# Binding a strand edge on a PAAR domain-containing protein

An exposed stretch of backbone offers hydrogen bonds that water already satisfies. A binder has to replace that water with well-aligned partners, cover the nonpolar side chains nearby and accommodate the charges at the rim. That is the problem at this site on a bacterial PAAR domain-containing protein, approached here with an 89-residue minibinder.

Target: MPGIARTSTDAAQGIITGPGSRTVRANNKKVSIERDNVAGHGDSPHSAPRLTSNYSNSVFADGKKVAKSGTVATCGHTVSPGSSDVKVP

Starting binder: SLELKVVRVRSDGFYIAKLTGPSKEKEVALLFSRESVKNVERVIEEYVKGMLENYEEIKEVLGFNLSREEFEEALREAIEEVIEEFKEQ

Co-folded model of the target and the binder:
Amino acid sequence: MPGIARTSTDAAQGIITGPGSRTVRANNKKVSIERDNVAGHGDSPHSAPRLTSNYSNSVFADGKKVAKSGTVATCGHTVSPGSSDVKVP
Amino acid sequence: SLELKVVRVRSDGFYIAKLTGPSKEKEVALLFSRESVKNVERVIEEYVKGMLENYEEIKEVLGFNLSREEFEEALREAIEEVIEEFKEQ
């Protein structure tokens, strides 16, 4: 089961910058949610990526699906590693 | 027909509440924290907005027959009750 994605910690090549969940943290980092920004890591489409698909289907924070290991960014990279102890479907 | 119950409080400070429909066979998790009680109305509006954006998927998963309006009303009431429970802890 994938680990929950965390801002300032997990990456789709570029680190997830947020904004993340306003209210919920995992491992003392804001939980990453739908459409979070990903740090630029090259030329377009890698210059300003956002999370876009393969979120959790069943876990929500602030009314948004949470991101997880394997969530896809618009650049095509996938989020890793995710939390080692907070797992989501 | 919708029920929301707190099922777990994690040591890293967030609450897991499970939303179930009439069959109680499937569930979705809504995450909250102590920050959620600081602005209850904002938390409710964020959840209502986000879950209505996913209404058809949630309806299929949970197996309820509520209209969008009925779902919104039920969700508001359920979240209010859960947040009030957090305040008492």

All structures and binding outcomes here are predictions; nothing was measured.

At the outset, the binder's third strand pairs with the target backbone at Ser58 and Phe60, while its second helix runs past target Arg22, Phe60 and Lys65. Each mutant is made from, and compared with, the best design so far, which I call the template. Replacements are always in the binder.

## 1. Phe14Glu and Ser33Thr

Following Phe14Glu and Ser33Thr, the complex shows greatly impaired predicted binding. In the template, Phe14 rests against target Val24 and Val86, and Ser33 hydrogen-bonds to the backbone of target Thr23. The mutant cannot be placed reliably. A carboxylate would suit those valines poorly, but the threonine may also contribute.

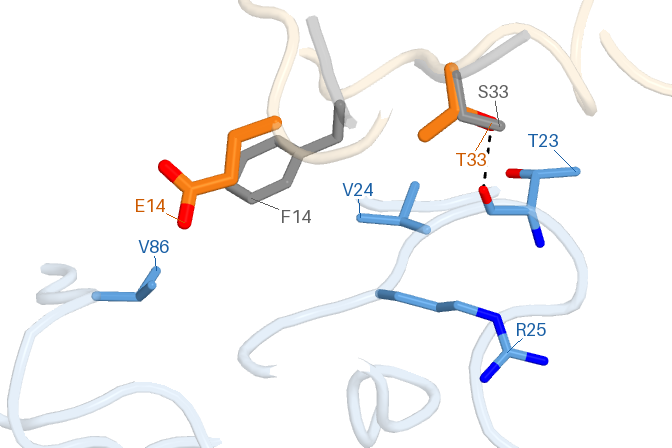
Phe14Glu and Ser33Thr beside target Thr23, Val24 and Val86, with old side chains gray, new ones orange and target residues blue. These views use one predicted model apiece and draw its polar contacts as dashes; the text follows the consensus of the predictions, so the two can differ.

## 2. Val28Ala and Glu53Lys

Consider Val28Ala with Glu53Lys: predicted affinity is lowered. Val28 touches target Ser58 and Phe60, whereas alanine reaches only Ser58. Binder position 53 makes no lasting contact with either side chain. Lost cover on the aromatic ring is the likelier cause, even though binder Leu31 now touches it.

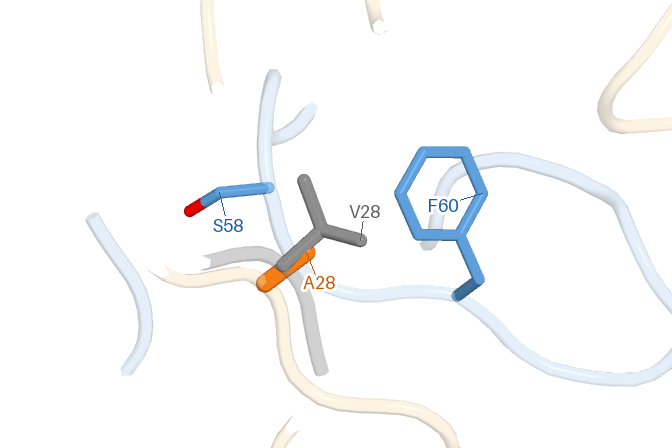
Val28Ala with target Ser58 and Phe60.

## 3. Leu31Thr and Glu46Leu

Together, Leu31Thr and Glu46Leu make a much poorer binder in the model, with no dependable pose. Leu31 lies against target Val24, Val59 and Ala61, and its backbone bonds to Phe60. Binder Glu46 forms a salt bridge with target Arg22. Threonine offers less hydrophobic bulk and leucine cannot pair with arginine, so either could be responsible.

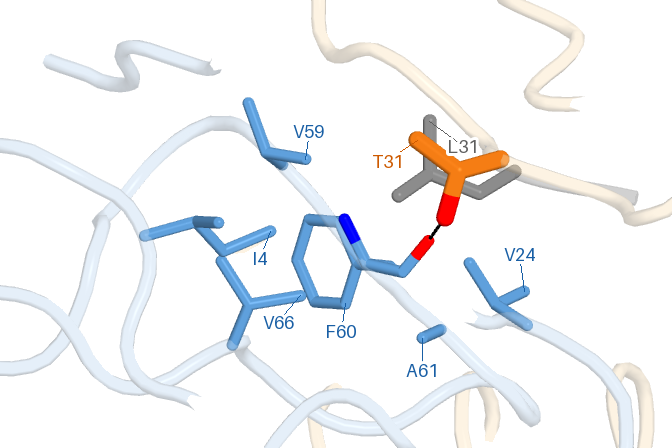
Leu31Thr with target Val24, Val59, Phe60 and Ala61.

## 4. Val43Gln

With Val43Gln, the binder is expected to bind far less tightly, and its position becomes uncertain. Val43 only grazes target Arg22, which hardly explains so large an effect. Perhaps the longer, polar glutamine disturbs how the second helix sits within the binder.

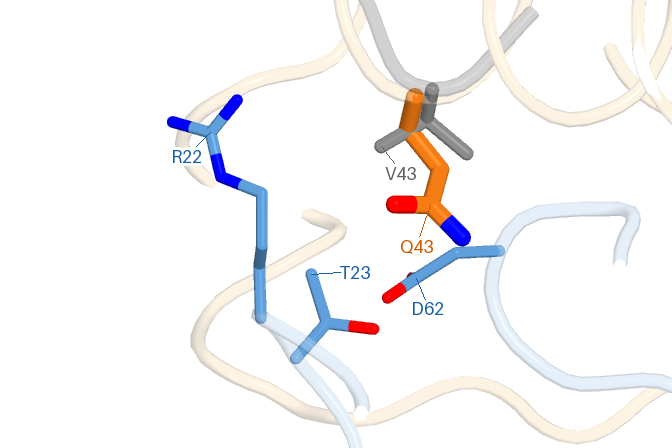
Val43Gln near target Arg22, Thr23 and Asp62.

## 5. Val28Thr

Relative to the template, Val28Thr makes the predicted interaction much weaker, and no trustworthy complex emerges. Threonine has nearly valine's shape but trades a methyl for a hydroxyl. Since Val28 lies against target Ser58 and Phe60, I infer that nonpolar character matters here.

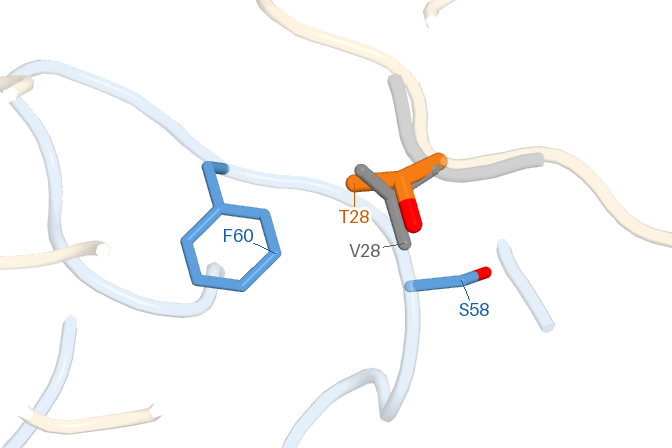
Val28Thr beside target Ser58 and Phe60.

## 6. Asn54Tyr

Per the model, Asn54Tyr enhances recognition of the target. Asparagine only brushes target Phe60 and Lys65. Tyrosine settles against both and reaches target Glu34, to which it hydrogen-bonds. A broad ring with a polar tip seems well matched to this boundary between aromatic and charged surface. This mutant becomes the template.

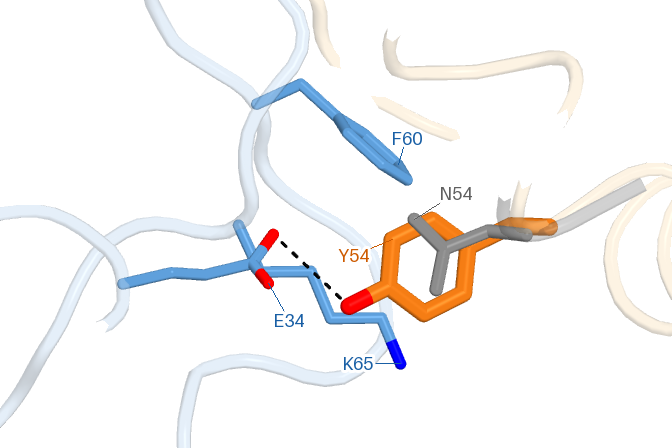
Asn54Tyr with target Glu34, Phe60 and Lys65.

## 7. Ala29Lys and Tyr54Met

Following Ala29Lys and Tyr54Met, predicted binding is severely impaired, and the pose is unresolved. Ala29 bonds to target Ser58 and Phe60 through its backbone, which lysine could also do. Methionine, however, cannot reproduce tyrosine's ring or its hydrogen bond to target Glu34. I suspect position 54, though this pair cannot settle it.

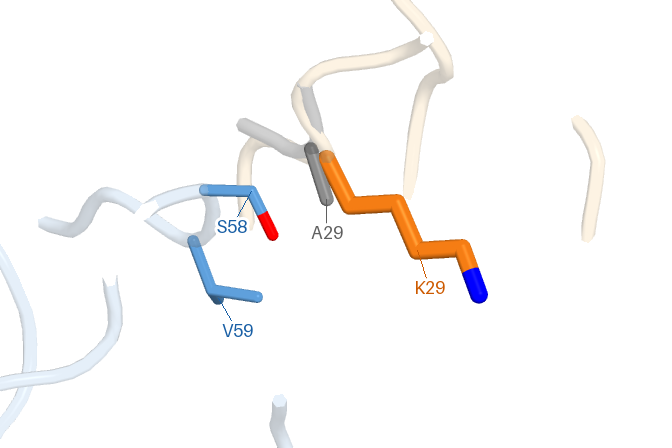
Ala29Lys, laid onto the template's pose, beside target Ser58 and Val59.

## 8. Phe14Tyr and Tyr47Ala

Consider Phe14Tyr with Tyr47Ala: computed affinity falls steeply. In this template, Phe14 covers target Val24, Arg25, Ala26 and Val86; tyrosine keeps only Val24. Binder Tyr47 hydrogen-bonds to the backbone of target Phe60 and lies over Phe60, Ala61 and Gly63, whereas alanine merely skims Asp62 and Gly63. Both patches erode, so neither replacement can be singled out.

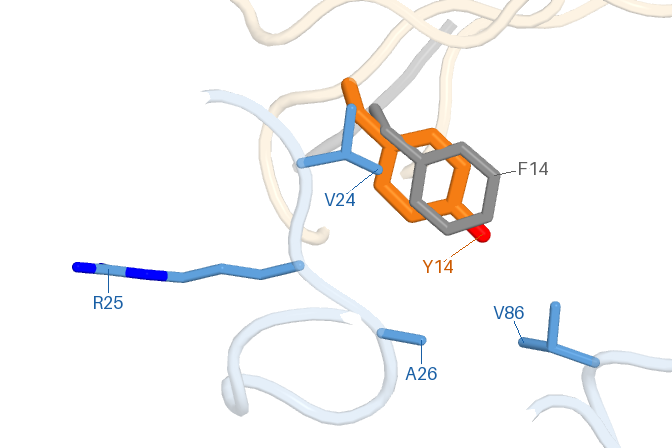
Phe14Tyr with target Val24, Arg25, Ala26 and Val86.

## 9. Phe14Asp and Glu57Asp

Phe14Asp and Glu57Asp give a poorer predicted binder than the template. Asp14 leaves the nonpolar patch, retaining just a slight touch on target Arg25. Binder Asp57, a methylene shorter than glutamate, loses the salt bridge to target Lys65. The bridge from binder Arg10 to target Asp85 also goes, so the cost may be spread across the interface.

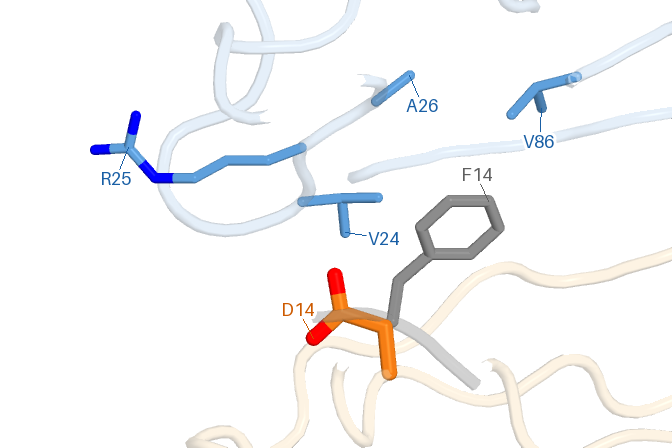
Phe14Asp with target Val24, Arg25, Ala26 and Val86.

## 10. Glu35Met and Tyr54Leu

With Glu35Met and Tyr54Leu, binding is expected to be much looser. Met35 touches target Thr23, as glutamate did. Leu54 keeps target Phe60 but gives up Lys65 and the hydrogen bond to Glu34. Together with the methionine mutant at 54, this suggests that hydrophobicity alone cannot substitute for tyrosine, although neither was tested singly.

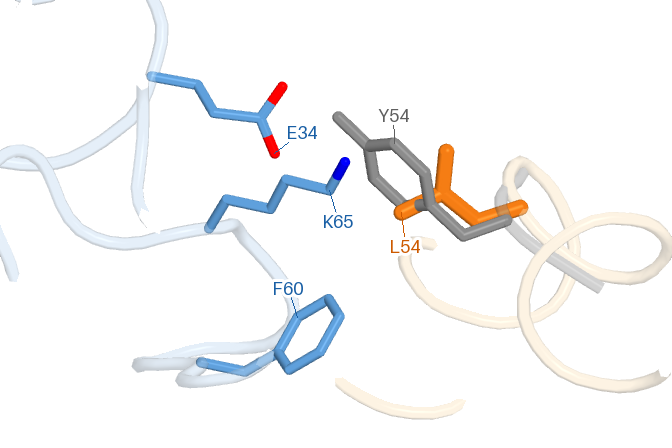
Tyr54Leu with target Glu34, Phe60 and Lys65.

## 11. Met51Leu and Val61Lys

Relative to the template, Met51Leu with Val61Lys makes the modelled interaction stronger. Leu51 keeps methionine's contact with target Phe60 and adds Gly63. Binder Lys61 lightly touches target Asn57 and Ser58, where valine had no lasting contact. Binder Leu30 also meets Phe60, while Val28 leaves Ser58. Snugger packing around the ring is plausible, but the credit belongs to the pair. Both enter the template.

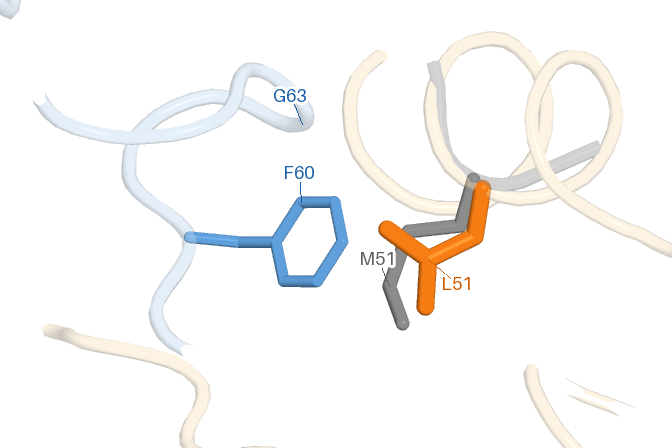
Met51Leu beside target Phe60 and Gly63.

## 12. Ala29Lys and Ile83Leu

Per the model, Ala29Lys with Ile83Leu leaves recognition essentially intact, and the template stays. Lys29 preserves the backbone bonds to target Ser58 and Phe60 and the contact with Val59. Binder position 83 remains off the interface. This tolerance points toward Tyr54Met as the problem in mutant 7, though the template has since changed.

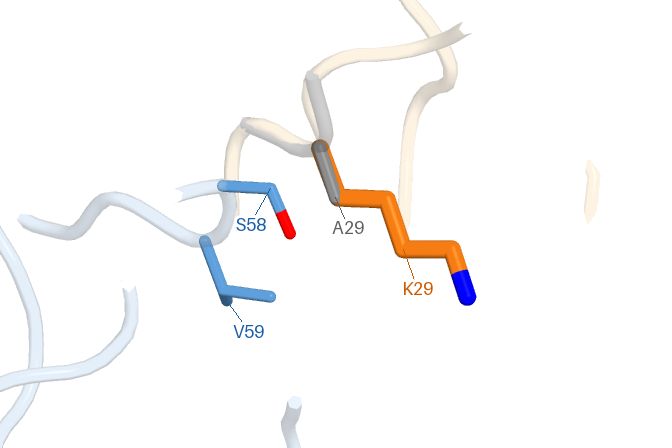
Ala29Lys beside target Ser58 and Val59.

## 13. Arg10Asn

Following Arg10Asn, predicted binding is about unchanged, so arginine is kept. The salt bridge to target Asp85 disappears, Asn10 just grazes target Val86, and binder Asp12 gains contact with target Ala26. An ion pair at the rim may be worth little because water competes for both charges.

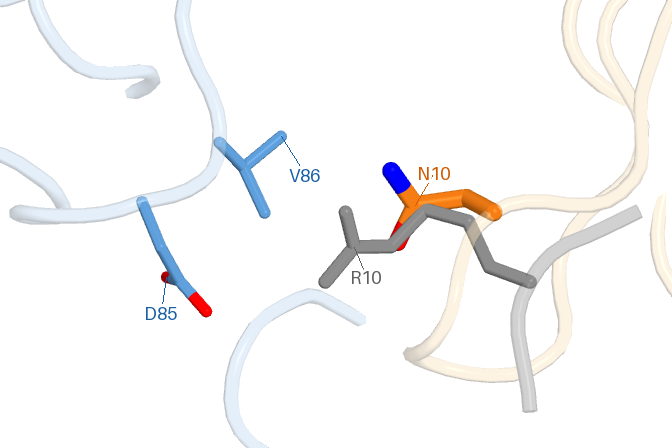
Arg10Asn near target Asp85 and Val86.

## 14. Leu51Gln and Ile58Lys

Consider Leu51Gln with Ile58Lys: predicted affinity drops sharply, and the binder has no well-defined placement. Leu51 covers target Phe60 and Gly63, and binder Ile58 sits at the fringe of that ring. Both replacements bring polar groups into nonpolar surroundings, which could spoil the interface or the helix's own packing.

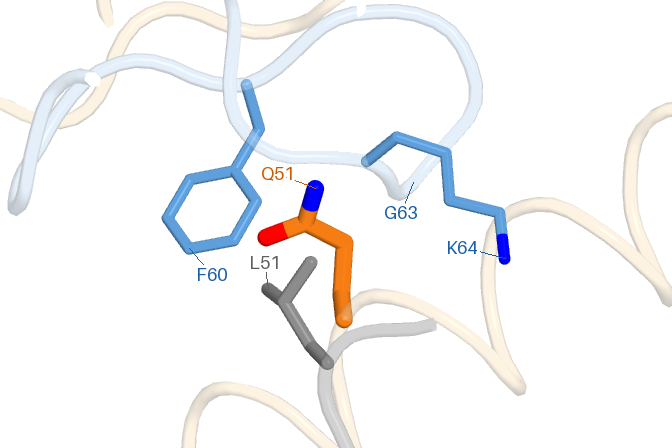
Leu51Gln, laid onto the template's pose, near target Phe60, Gly63 and Lys64.

## 15. Ile83Leu

Ile83Leu alone gives a roughly equivalent predicted binder, and is not adopted. Neither isomer at this third-helix position holds contact with the target. Its neutrality makes it unlikely that it masked a cost of Ala29Lys in mutant 12.

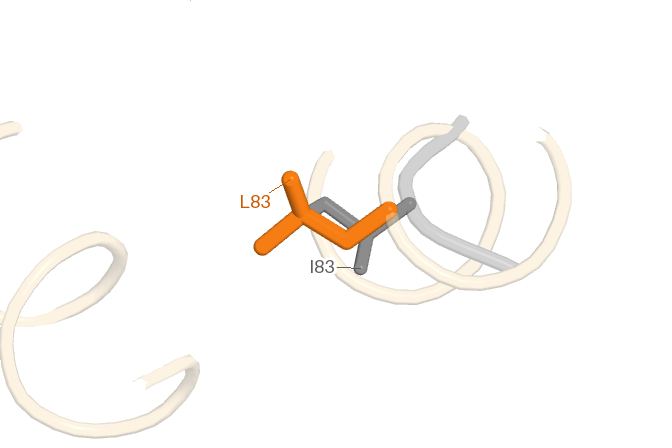
Ile83Leu, with no target residue close enough to draw.

## 16. Leu30Ser

With Leu30Ser, the binder is expected to bind far less tightly. Leucine rests against target Phe60, which serine scarcely reaches. Its neighbors shift too: binder Ala29 loses target Val59, and binder Leu31 loses target Ala61. New hydrogen bonds from binder Tyr47 to target Thr23 and Asp62 do not compensate. Leu30 probably helps seat the whole strand.

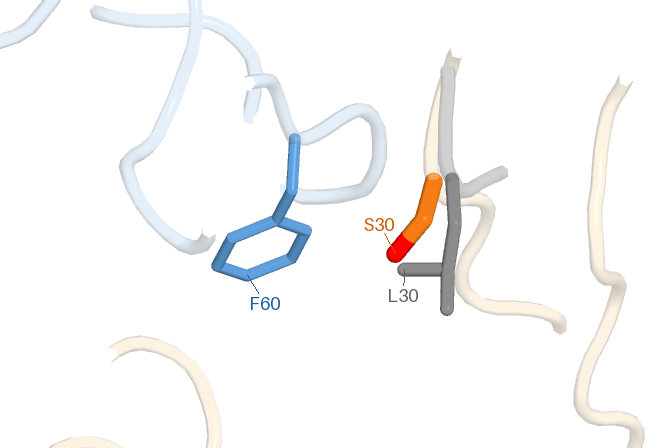
Leu30Ser beside target Phe60.

## 17. Val28Thr

Relative to the present template, Val28Thr makes the predicted interaction weaker. Threonine still touches target Phe60, so the contacts alone do not explain the loss; a hydroxyl is presumably a poorer partner for the ring. The penalty is milder than in mutant 5, perhaps because the interface now has more support elsewhere.

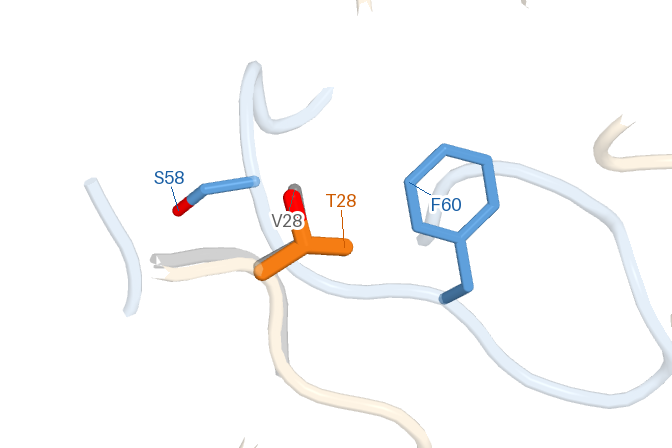
Val28Thr with target Ser58 and Phe60.

## The resulting design

The best design is mutant 11, carrying Met51Leu, Asn54Tyr and Val61Lys. It is predicted to bind far better than the starting design, with a confidently modelled interface.

Final binder: SLELKVVRVRSDGFYIAKLTGPSKEKEVALLFSRESVKNVERVIEEYVKGLLEYYEEIKEKLGFNLSREEFEEALREAIEEVIEEFKEQ

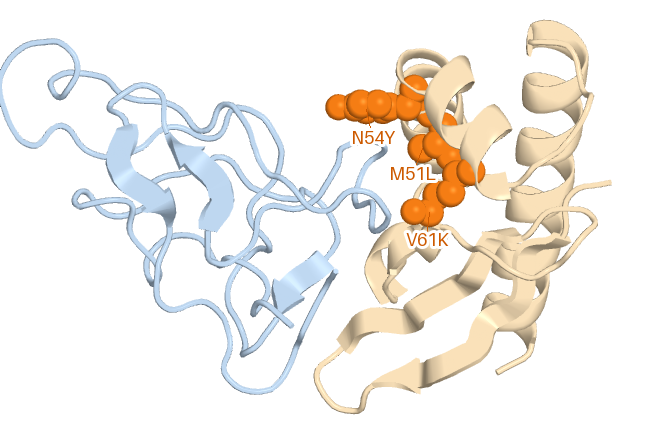
The final complex, with the target pale blue, the binder pale orange and the side chains that differ from the start as orange spheres.

## What this target wants

The predictions favor backbone pairing through binder positions 29 and 31, with nonpolar side chains gathered around target Phe60. Valine at 28 and leucine at 30 are supported by single replacements, and leucine at 51 by paired ones. Tyrosine at 54 brings the clearest individual gain, joining Phe60 to target Glu34 and Lys65.

Binder Phe14 and Leu31 cover the patch around target Val24, and binder Tyr47 supplies both a ring and a hydrogen bond to the target backbone. These look worth keeping, as do binder Glu46 and Glu57 opposite target Arg22 and Lys65, though all were changed only in pairs. Binder position 29 can accept lysine, position 83 leucine, and the Arg10 salt bridge appears dispensable.

The models argue against shrinking the side chains around target Phe60 or making the nonpolar ones polar, even by a single hydroxyl. They also disfavor glutamine at binder position 43, where the valine hardly contacts the target at all.